The target was a polyketide cyclase from Cellulomonas.

Target sequence: MPSHDHHADTPTEVALSPEQTALVDRIVRDHAAAAPPGWLRIVSREECSVSAEADGTGTVQVVVVQTPAGLEQQTFRPSRTLFFENDDLLRELAAESPTQTVVLHLVIDRDGTHEARFTVDVPRVLVGVRDETSSKPVHEYLERNRAELTALLG

Starting nanobody, numbered sequentially along its chain: QVQLVESGGGLVQPGGSLRLSCAASGSQKQKMVFGWYRQAPGEQRESVASMSPYMSSAYADSVKGRFTISRDNAKNTVALQMNSLKPEDTAVYYCHASWQWVGWESNYWGQGTQVTVSS

Modelled complex:
Amino acid sequence: MPSHDHHADTPTEVALSPEQTALVDRIVRDHAAAAPPGWLRIVSREECSVSAEADGTGTVQVVVVQTPAGLEQQTFRPSRTLFFENDDLLRELAAESPTQTVVLHLVIDRDGTHEARFTVDVPRVLVGVRDETSSKPVHEYLERNRAELTALLG
Amino acid sequence: QVQLVESGGGLVQPGGSLRLSCAASGSQKQKMVFGWYRQAPGEQRESVASMSPYMSSAYADSVKGRFTISRDNAKNTVALQMNSLKPEDTAVYYCHASWQWVGWESNYWGQGTQVTVSS
């Protein structure tokens, strides 16, 4: 696609306010509470655009679960308790960004830690892109990360 | 991608009626669940009505029997007929569309249209 793009691979991170950080902590706890028994890691990509070209959110989410048969990946289904708070957070950050877009990369571990990275990046899930730049790294997470995840158990 | 544009809001007296309309454009809109949400000042946005691509509808308890959602796939429009309006219905009303595929969710919003029910 874009043959003239020299620096697209390192999206700018977005800083959060203390209030926004506290909301992320609430969302992380809510996700962990909704996770299935035996869960090890929740992984999601969430996108928001408030531009004239697109106004909405796109989300892909999975959870890796330890079962008697080994590691398994399932669709993650969060509680809807904080749905609008999460949506409002993303919309606020998107509205403040130079492109009116934001992407959240979220990883939640069962030990209570998480990584949440907000970046100024293009929404791909939202607009139906289903490839290496969007949904596949999440949908294929266990397949791509099995060695790391197995080591965490050992 | 999907774009939603609402119209039909305004000022109406208690007991009156309004019809909101939402024009949808873009790809894959035939597979989507369309709905209406509303948000009053200082309150959280709440679901009002929804309609599946198979014409199955659902309503919030507070509007059942008074509001009717309808969908015209040929015209790519979704409408909300609001009858017997009350001051408590005063809010910005948003058209919403959602699409779910295994492990995937997209949600689209319109800009909102103001409905004011007042004497």

All structures and binding outcomes here were computed predictions, and none was measured in an experiment.

## Step 1: Q28Y + V102I

The binder's Q28, in CDR1, had no steady contact with the target, while V102, in CDR3, grazed target T75 and H139. Replacing both was expected to hurt binding. The variant could not be placed reliably on the target, and the sparse original contacts did not explain why.

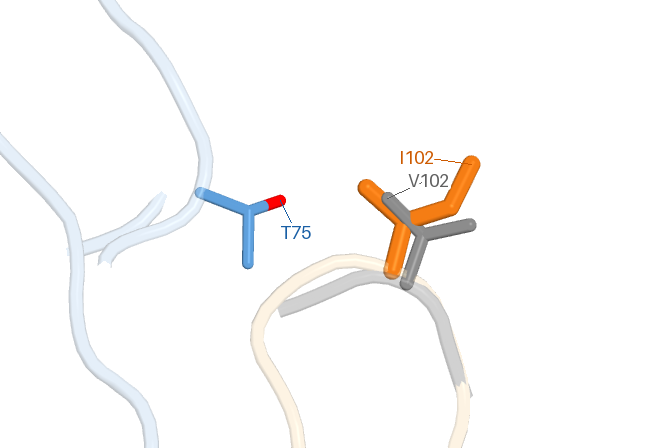
V102I beside target T75, with the old side chain in gray, the new one in orange and target residues in blue. Only one of the repeated predictions is pictured each time, with dashes for its possible hydrogen bonds; the text follows the consensus of the predictions, so the two can differ.

## Step 2: S106H + Y108L

In CDR3, S106 lightly touched target T57, G58, V125 and L126. Y108 lay against target L126 and hydrogen-bonded to its backbone. Predicted affinity was far lower with these replacements, and no convincing complex emerged. Leucine lacks tyrosine's ring and hydroxyl, a plausible cost, although the histidine could also have contributed.

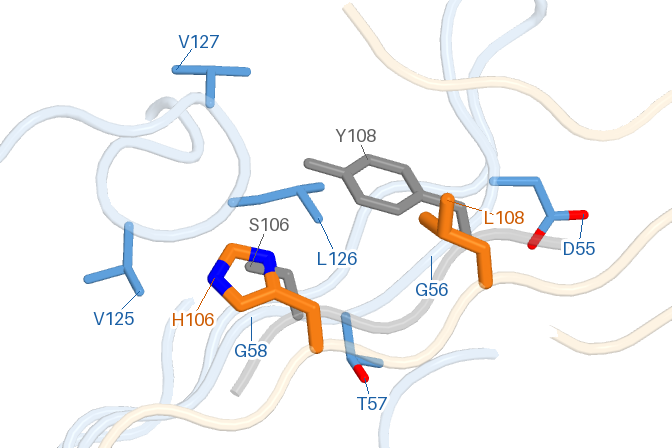
S106H + Y108L with target D55 to G58 and V125 to V127.

## Step 3: E105Q + Y108G

E105, also in CDR3, paired backbone to backbone with target T59 and formed a salt bridge with target R80, while Y108 held target L126. The variant was expected to be a much weaker binder, and its placement was uncertain. Glutamine removed the charge and glycine removed the whole ring, so either loss might have been responsible.

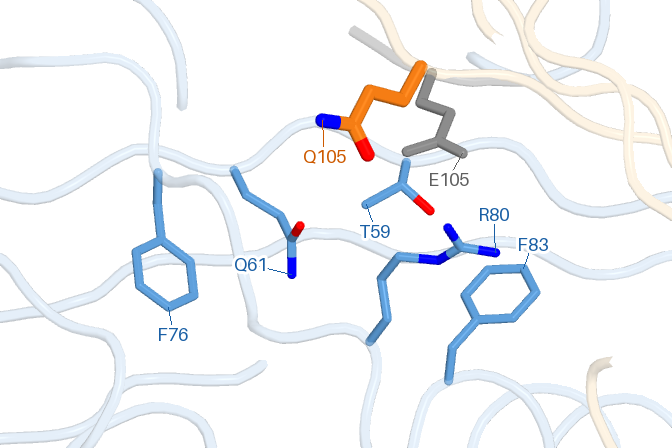
E105Q near target T59, R80 and F83.

## Step 4: V102L + E105T

These replacements changed V102, at the edge of target T75 and H139, and E105, the partner of target T59 and R80. Together they were expected to hurt badly, leaving no dependable binding arrangement. Threonine is short and neutral, so losing the salt bridge was a likely cause, though the leucine's effect was not separated.

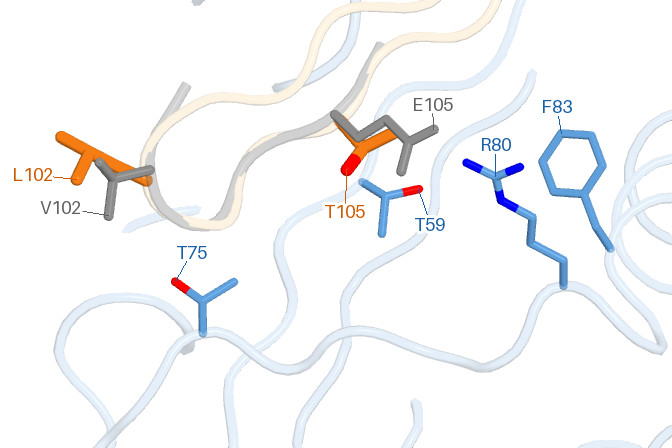
V102L + E105T with target T59, T75, R80 and F83.

## Step 5: W104L

The large CDR3 residue W104 rested against target V60, V125, G128, R130 and S135. With leucine there, predicted affinity was about unchanged. L104 touched target V60, R130 and H139, while the binder's G103 lost its backbone hydrogen bond to H139. A smaller hydrophobic side chain apparently sufficed. The starting design remained the running best.

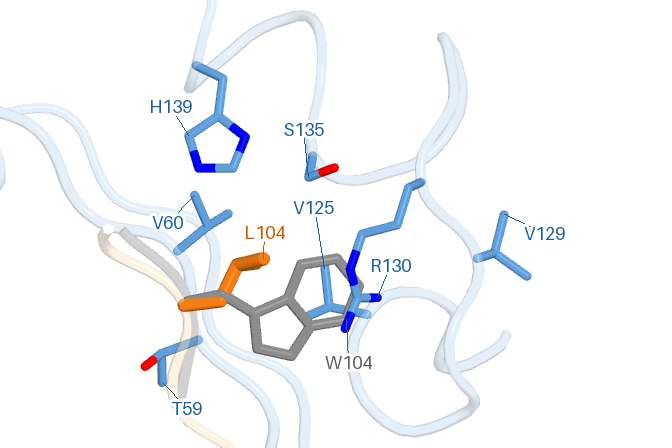
W104L among target V60, V125, R130, S135 and H139.

## Step 6: W104L + E105P

This step altered both W104, in the target patch around V60 and V125, and E105, which bonded to target T59 and R80. A far weaker binder was predicted, with no trustworthy pose. Since W104L alone had been tolerated, proline was the likely cause. It has neither a negative charge for R80 nor a backbone NH for strand pairing.

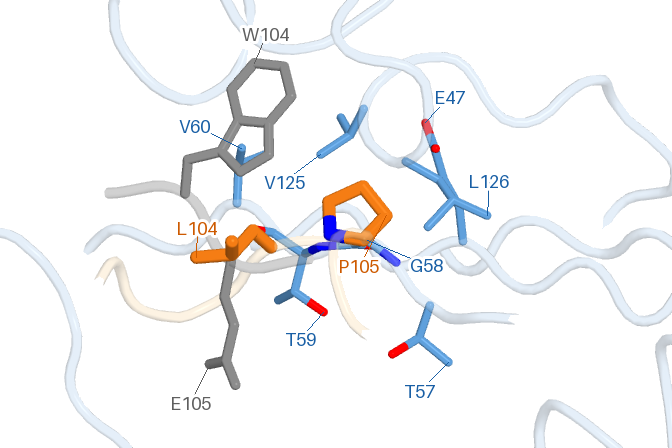
W104L + E105P laid onto the earlier design's pose, near target T59, V60, V125 and L126.

## Step 7: V102G + N107H

V102 only skimmed target T75 and H139, and N107, in CDR3, made a backbone hydrogen bond with the backbone of target T57. This pair was expected to help, and the variant became the running best.

H107 kept the T57 bond and added packing against target F83, while G102 stayed in slight contact with T75 and H139. The binder's G103 lost its bond to target H139, and W104 left target V60. Histidine's ring may have suited the aromatic F83, and glycine may have eased the loop's turn, but neither replacement was tested alone.

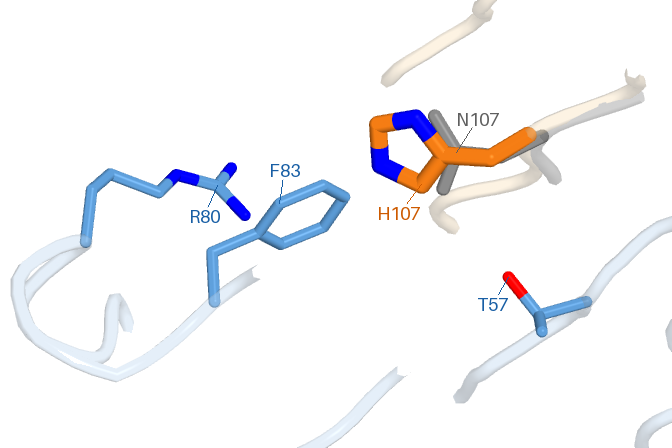
N107H next to target T57, R80 and F83.

## Step 8: E105Y

In the new running best, E105 still engaged target T59 and R80. Tyrosine gave a lower predicted affinity. It preserved the backbone bond to T59 but lost the salt bridge, and the binder's G103 lost a backbone bond with target Q61. The binder's H107 gained packing on target T57, and both H107 and W109 hydrogen-bonded to target D87. Those gains apparently could not make up for the missing charge pair.

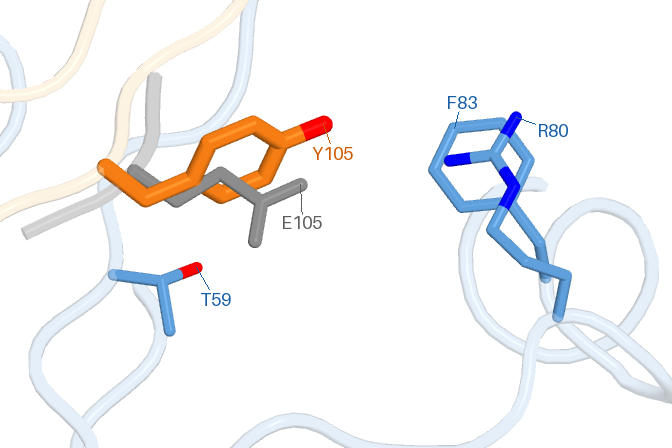
E105Y with target T59, R80 and F83.

## Step 9: W99M + H107Q

W99, in CDR3, brushed target R130, while H107 bonded to target T57 and leaned on F83. Predicted affinity fell sharply, and the variant had no well-defined position on the target. Both replacements exchanged a ring for a flexible chain, but the contacts could not show which mattered.

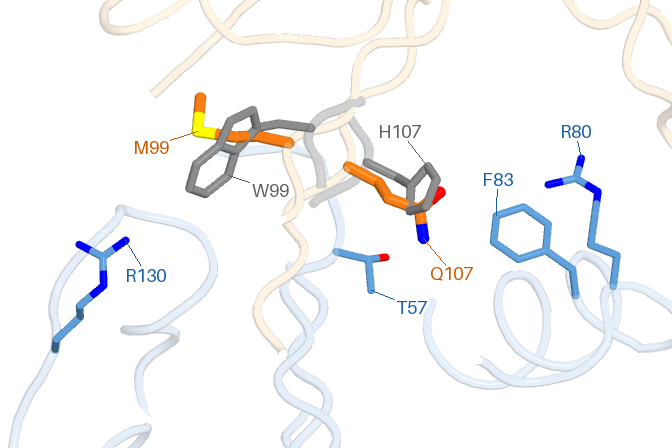
W99M + H107Q with target T57, R80, F83 and R130.

## Step 10: W99Y

Here W99, with its faint contact to target R130, was replaced alone. The change was expected neither to help nor to hurt appreciably, and it was not kept. Y99 made no lasting target contact, and the binder's W104 regained target V60. In this design, tryptophan at 99 seemed to offer little that tyrosine could not.

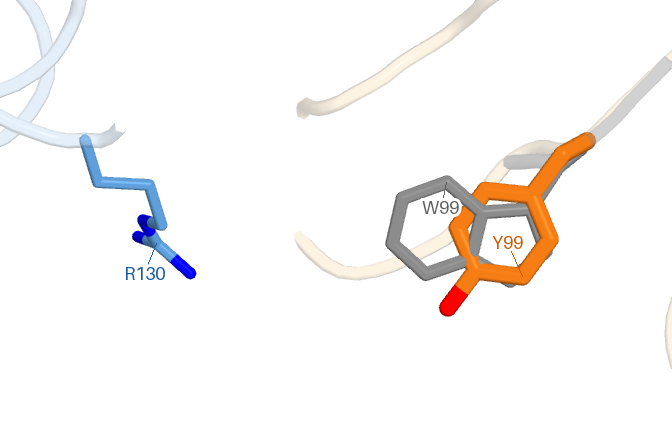
W99Y near target R130.

## Step 11: Y108K

Y108 covered target L126 and hydrogen-bonded to its backbone. The lysine variant was expected to be a far weaker binder and could not be positioned with confidence. A flexible, charged chain was probably a poor substitute for a flat ring on a hydrophobic residue. This single replacement supported the suspicion that losing Y108 had contributed in steps 2 and 3.

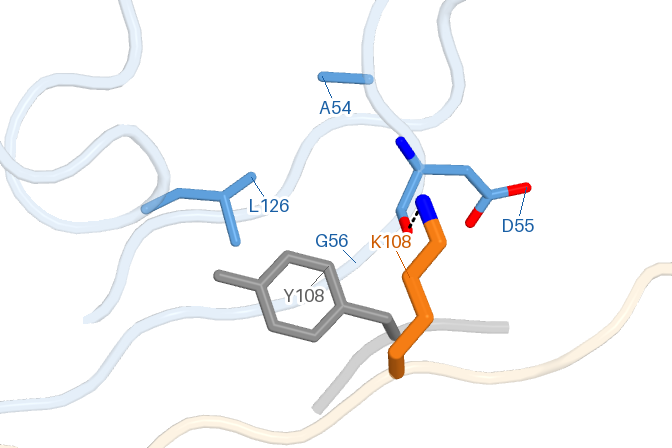
Y108K beside target A54, D55, G56 and L126.

## Step 12: G103E + H107I

The backbone of G103, in CDR3, bonded to that of target Q61, and H107 contacted target T57 and F83. These replacements were expected to hurt severely, and no reliable complex was obtained. Glutamate may have crowded a place where the backbones came close, or branched isoleucine may have fitted F83 poorly.

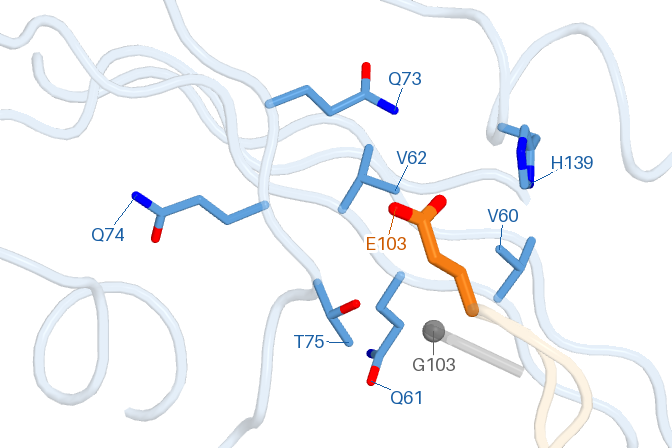
G103E near target V60, Q61, T75 and H139.

## Step 13: E105T

Threonine was now tried alone at E105, the residue that bonded to target T59 and R80. Predicted affinity was much lower, with no credible pose. This replacement could therefore have accounted for step 4 by itself. Every substitute tried here lacked the negative charge, which pointed to the R80 salt bridge as an anchor.

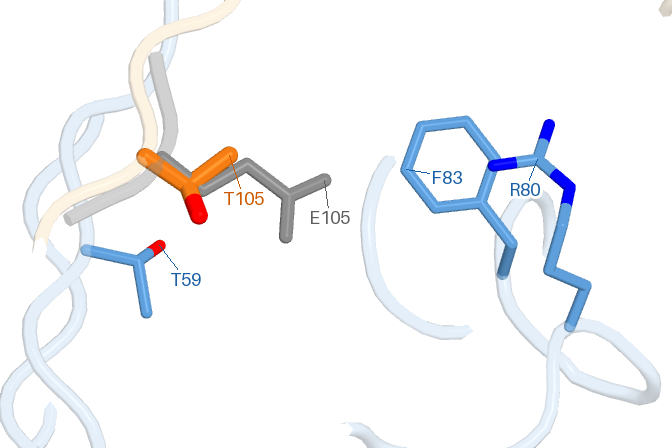
E105T beside target T59, R80 and F83.

## Step 14: W104L + H107K

W104 now sat against target V125, R130 and S135, and H107 against target T57 and F83. The variant was expected to be a weaker binder. L104 touched target V60 and R130, K107 retained the T57 bond and F83 packing, and the binder's W109 gained a hydrogen bond to target D87. The contacts offered no clear explanation, although lysine's charge might have been unwelcome near target R80.

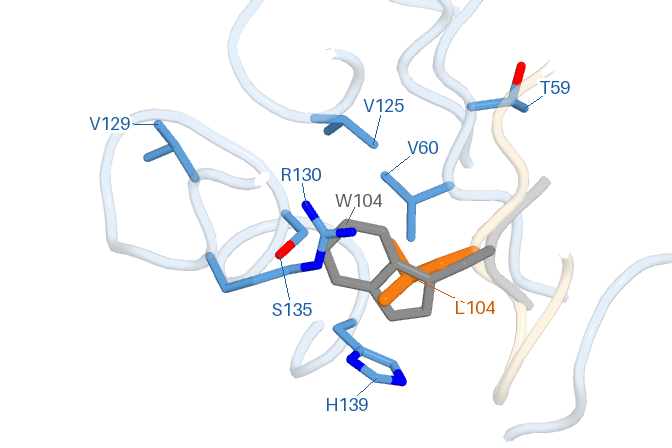
W104L with target V60, V125, R130 and S135.

## Step 15: W104L

This time only W104 was replaced, changing the side chain that met target V125, R130 and S135. Predicted affinity stayed about level, and the running best was retained. L104 contacted target V60, R130 and H139, and the backbone of the binder's G102 gained a hydrogen bond to H139. Leucine's tolerance here suggested that H107K had caused the decline in step 14.

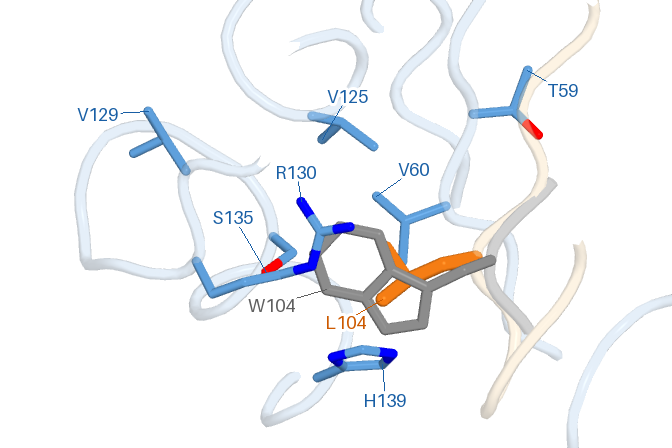
W104L near target V60, R130, S135 and H139.

## Step 16: S106L

The small, polar S106 made only glancing contact with target T57, G58, V125 and L126. With leucine, the design was expected to be a much stronger binder, and it became the running best.

L106 packed against target V125 and L126, probably burying hydrophobic surface that serine had left poorly covered. The surrounding loop adjusted too: the binder's W99 settled on target R130, and W101 on V125 and R130. Meanwhile, G103 lost its bond with target Q61, and W104 left R130.

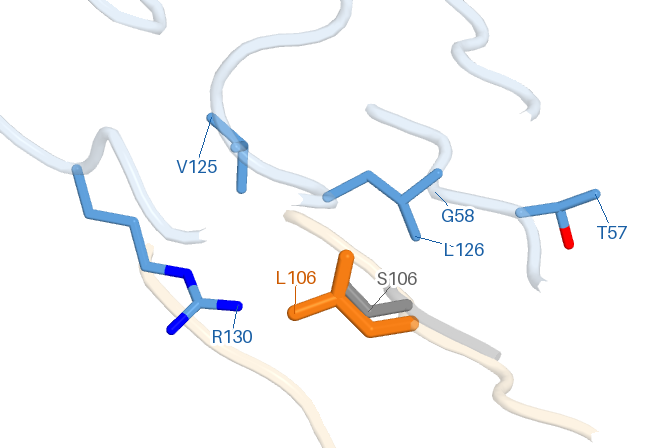
S106L among target T57, G58, V125, L126 and R130.

## What this target wanted from a binder

The best design overall carried V102G + S106L + N107H. Its interface was confidently modelled, and its predicted affinity was far higher than that of the start.

Final sequence: QVQLVESGGGLVQPGGSLRLSCAASGSQKQKMVFGWYRQAPGEQRESVASMSPYMSSAYADSVKGRFTISRDNAKNTVALQMNSLKPEDTAVYYCHASWQWGGWELHYWGQGTQVTVSS

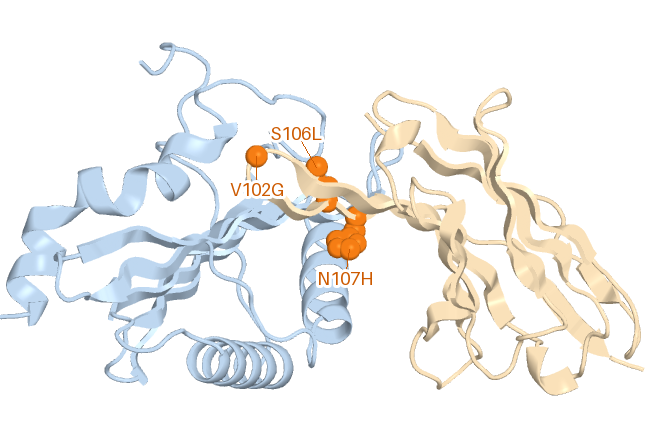
The final complex, with the target in pale blue, the binder in pale orange and the side chains that differ from the start as orange spheres.

The predictions favored a CDR3 running alongside a target strand, with the backbones of binder residues 105, 107 and 109 bonded to target T59, T57 and D55. In the framework, the binder's Y37 and W109 packed on target F84, though neither was varied.

Among side chains, the predictions favored glutamate at binder position 105 for target R80, tyrosine at 108 for target L126, and hydrophobic leucine at 106 for target V125 and L126. Histidine at 107, against target F83, was favored together with glycine at 102. Position 104 accepted tryptophan or leucine and position 99 tryptophan or tyrosine, at least before L106 was introduced.

The changes to avoid, by these predictions, were removing the charge at 105, giving up the tyrosine at 108 and, probably, placing lysine at 107. Histidine at 106, glutamate at 103, and glutamine or isoleucine at 107 appeared only in unfavorable pairs, so their individual effects remained uncertain.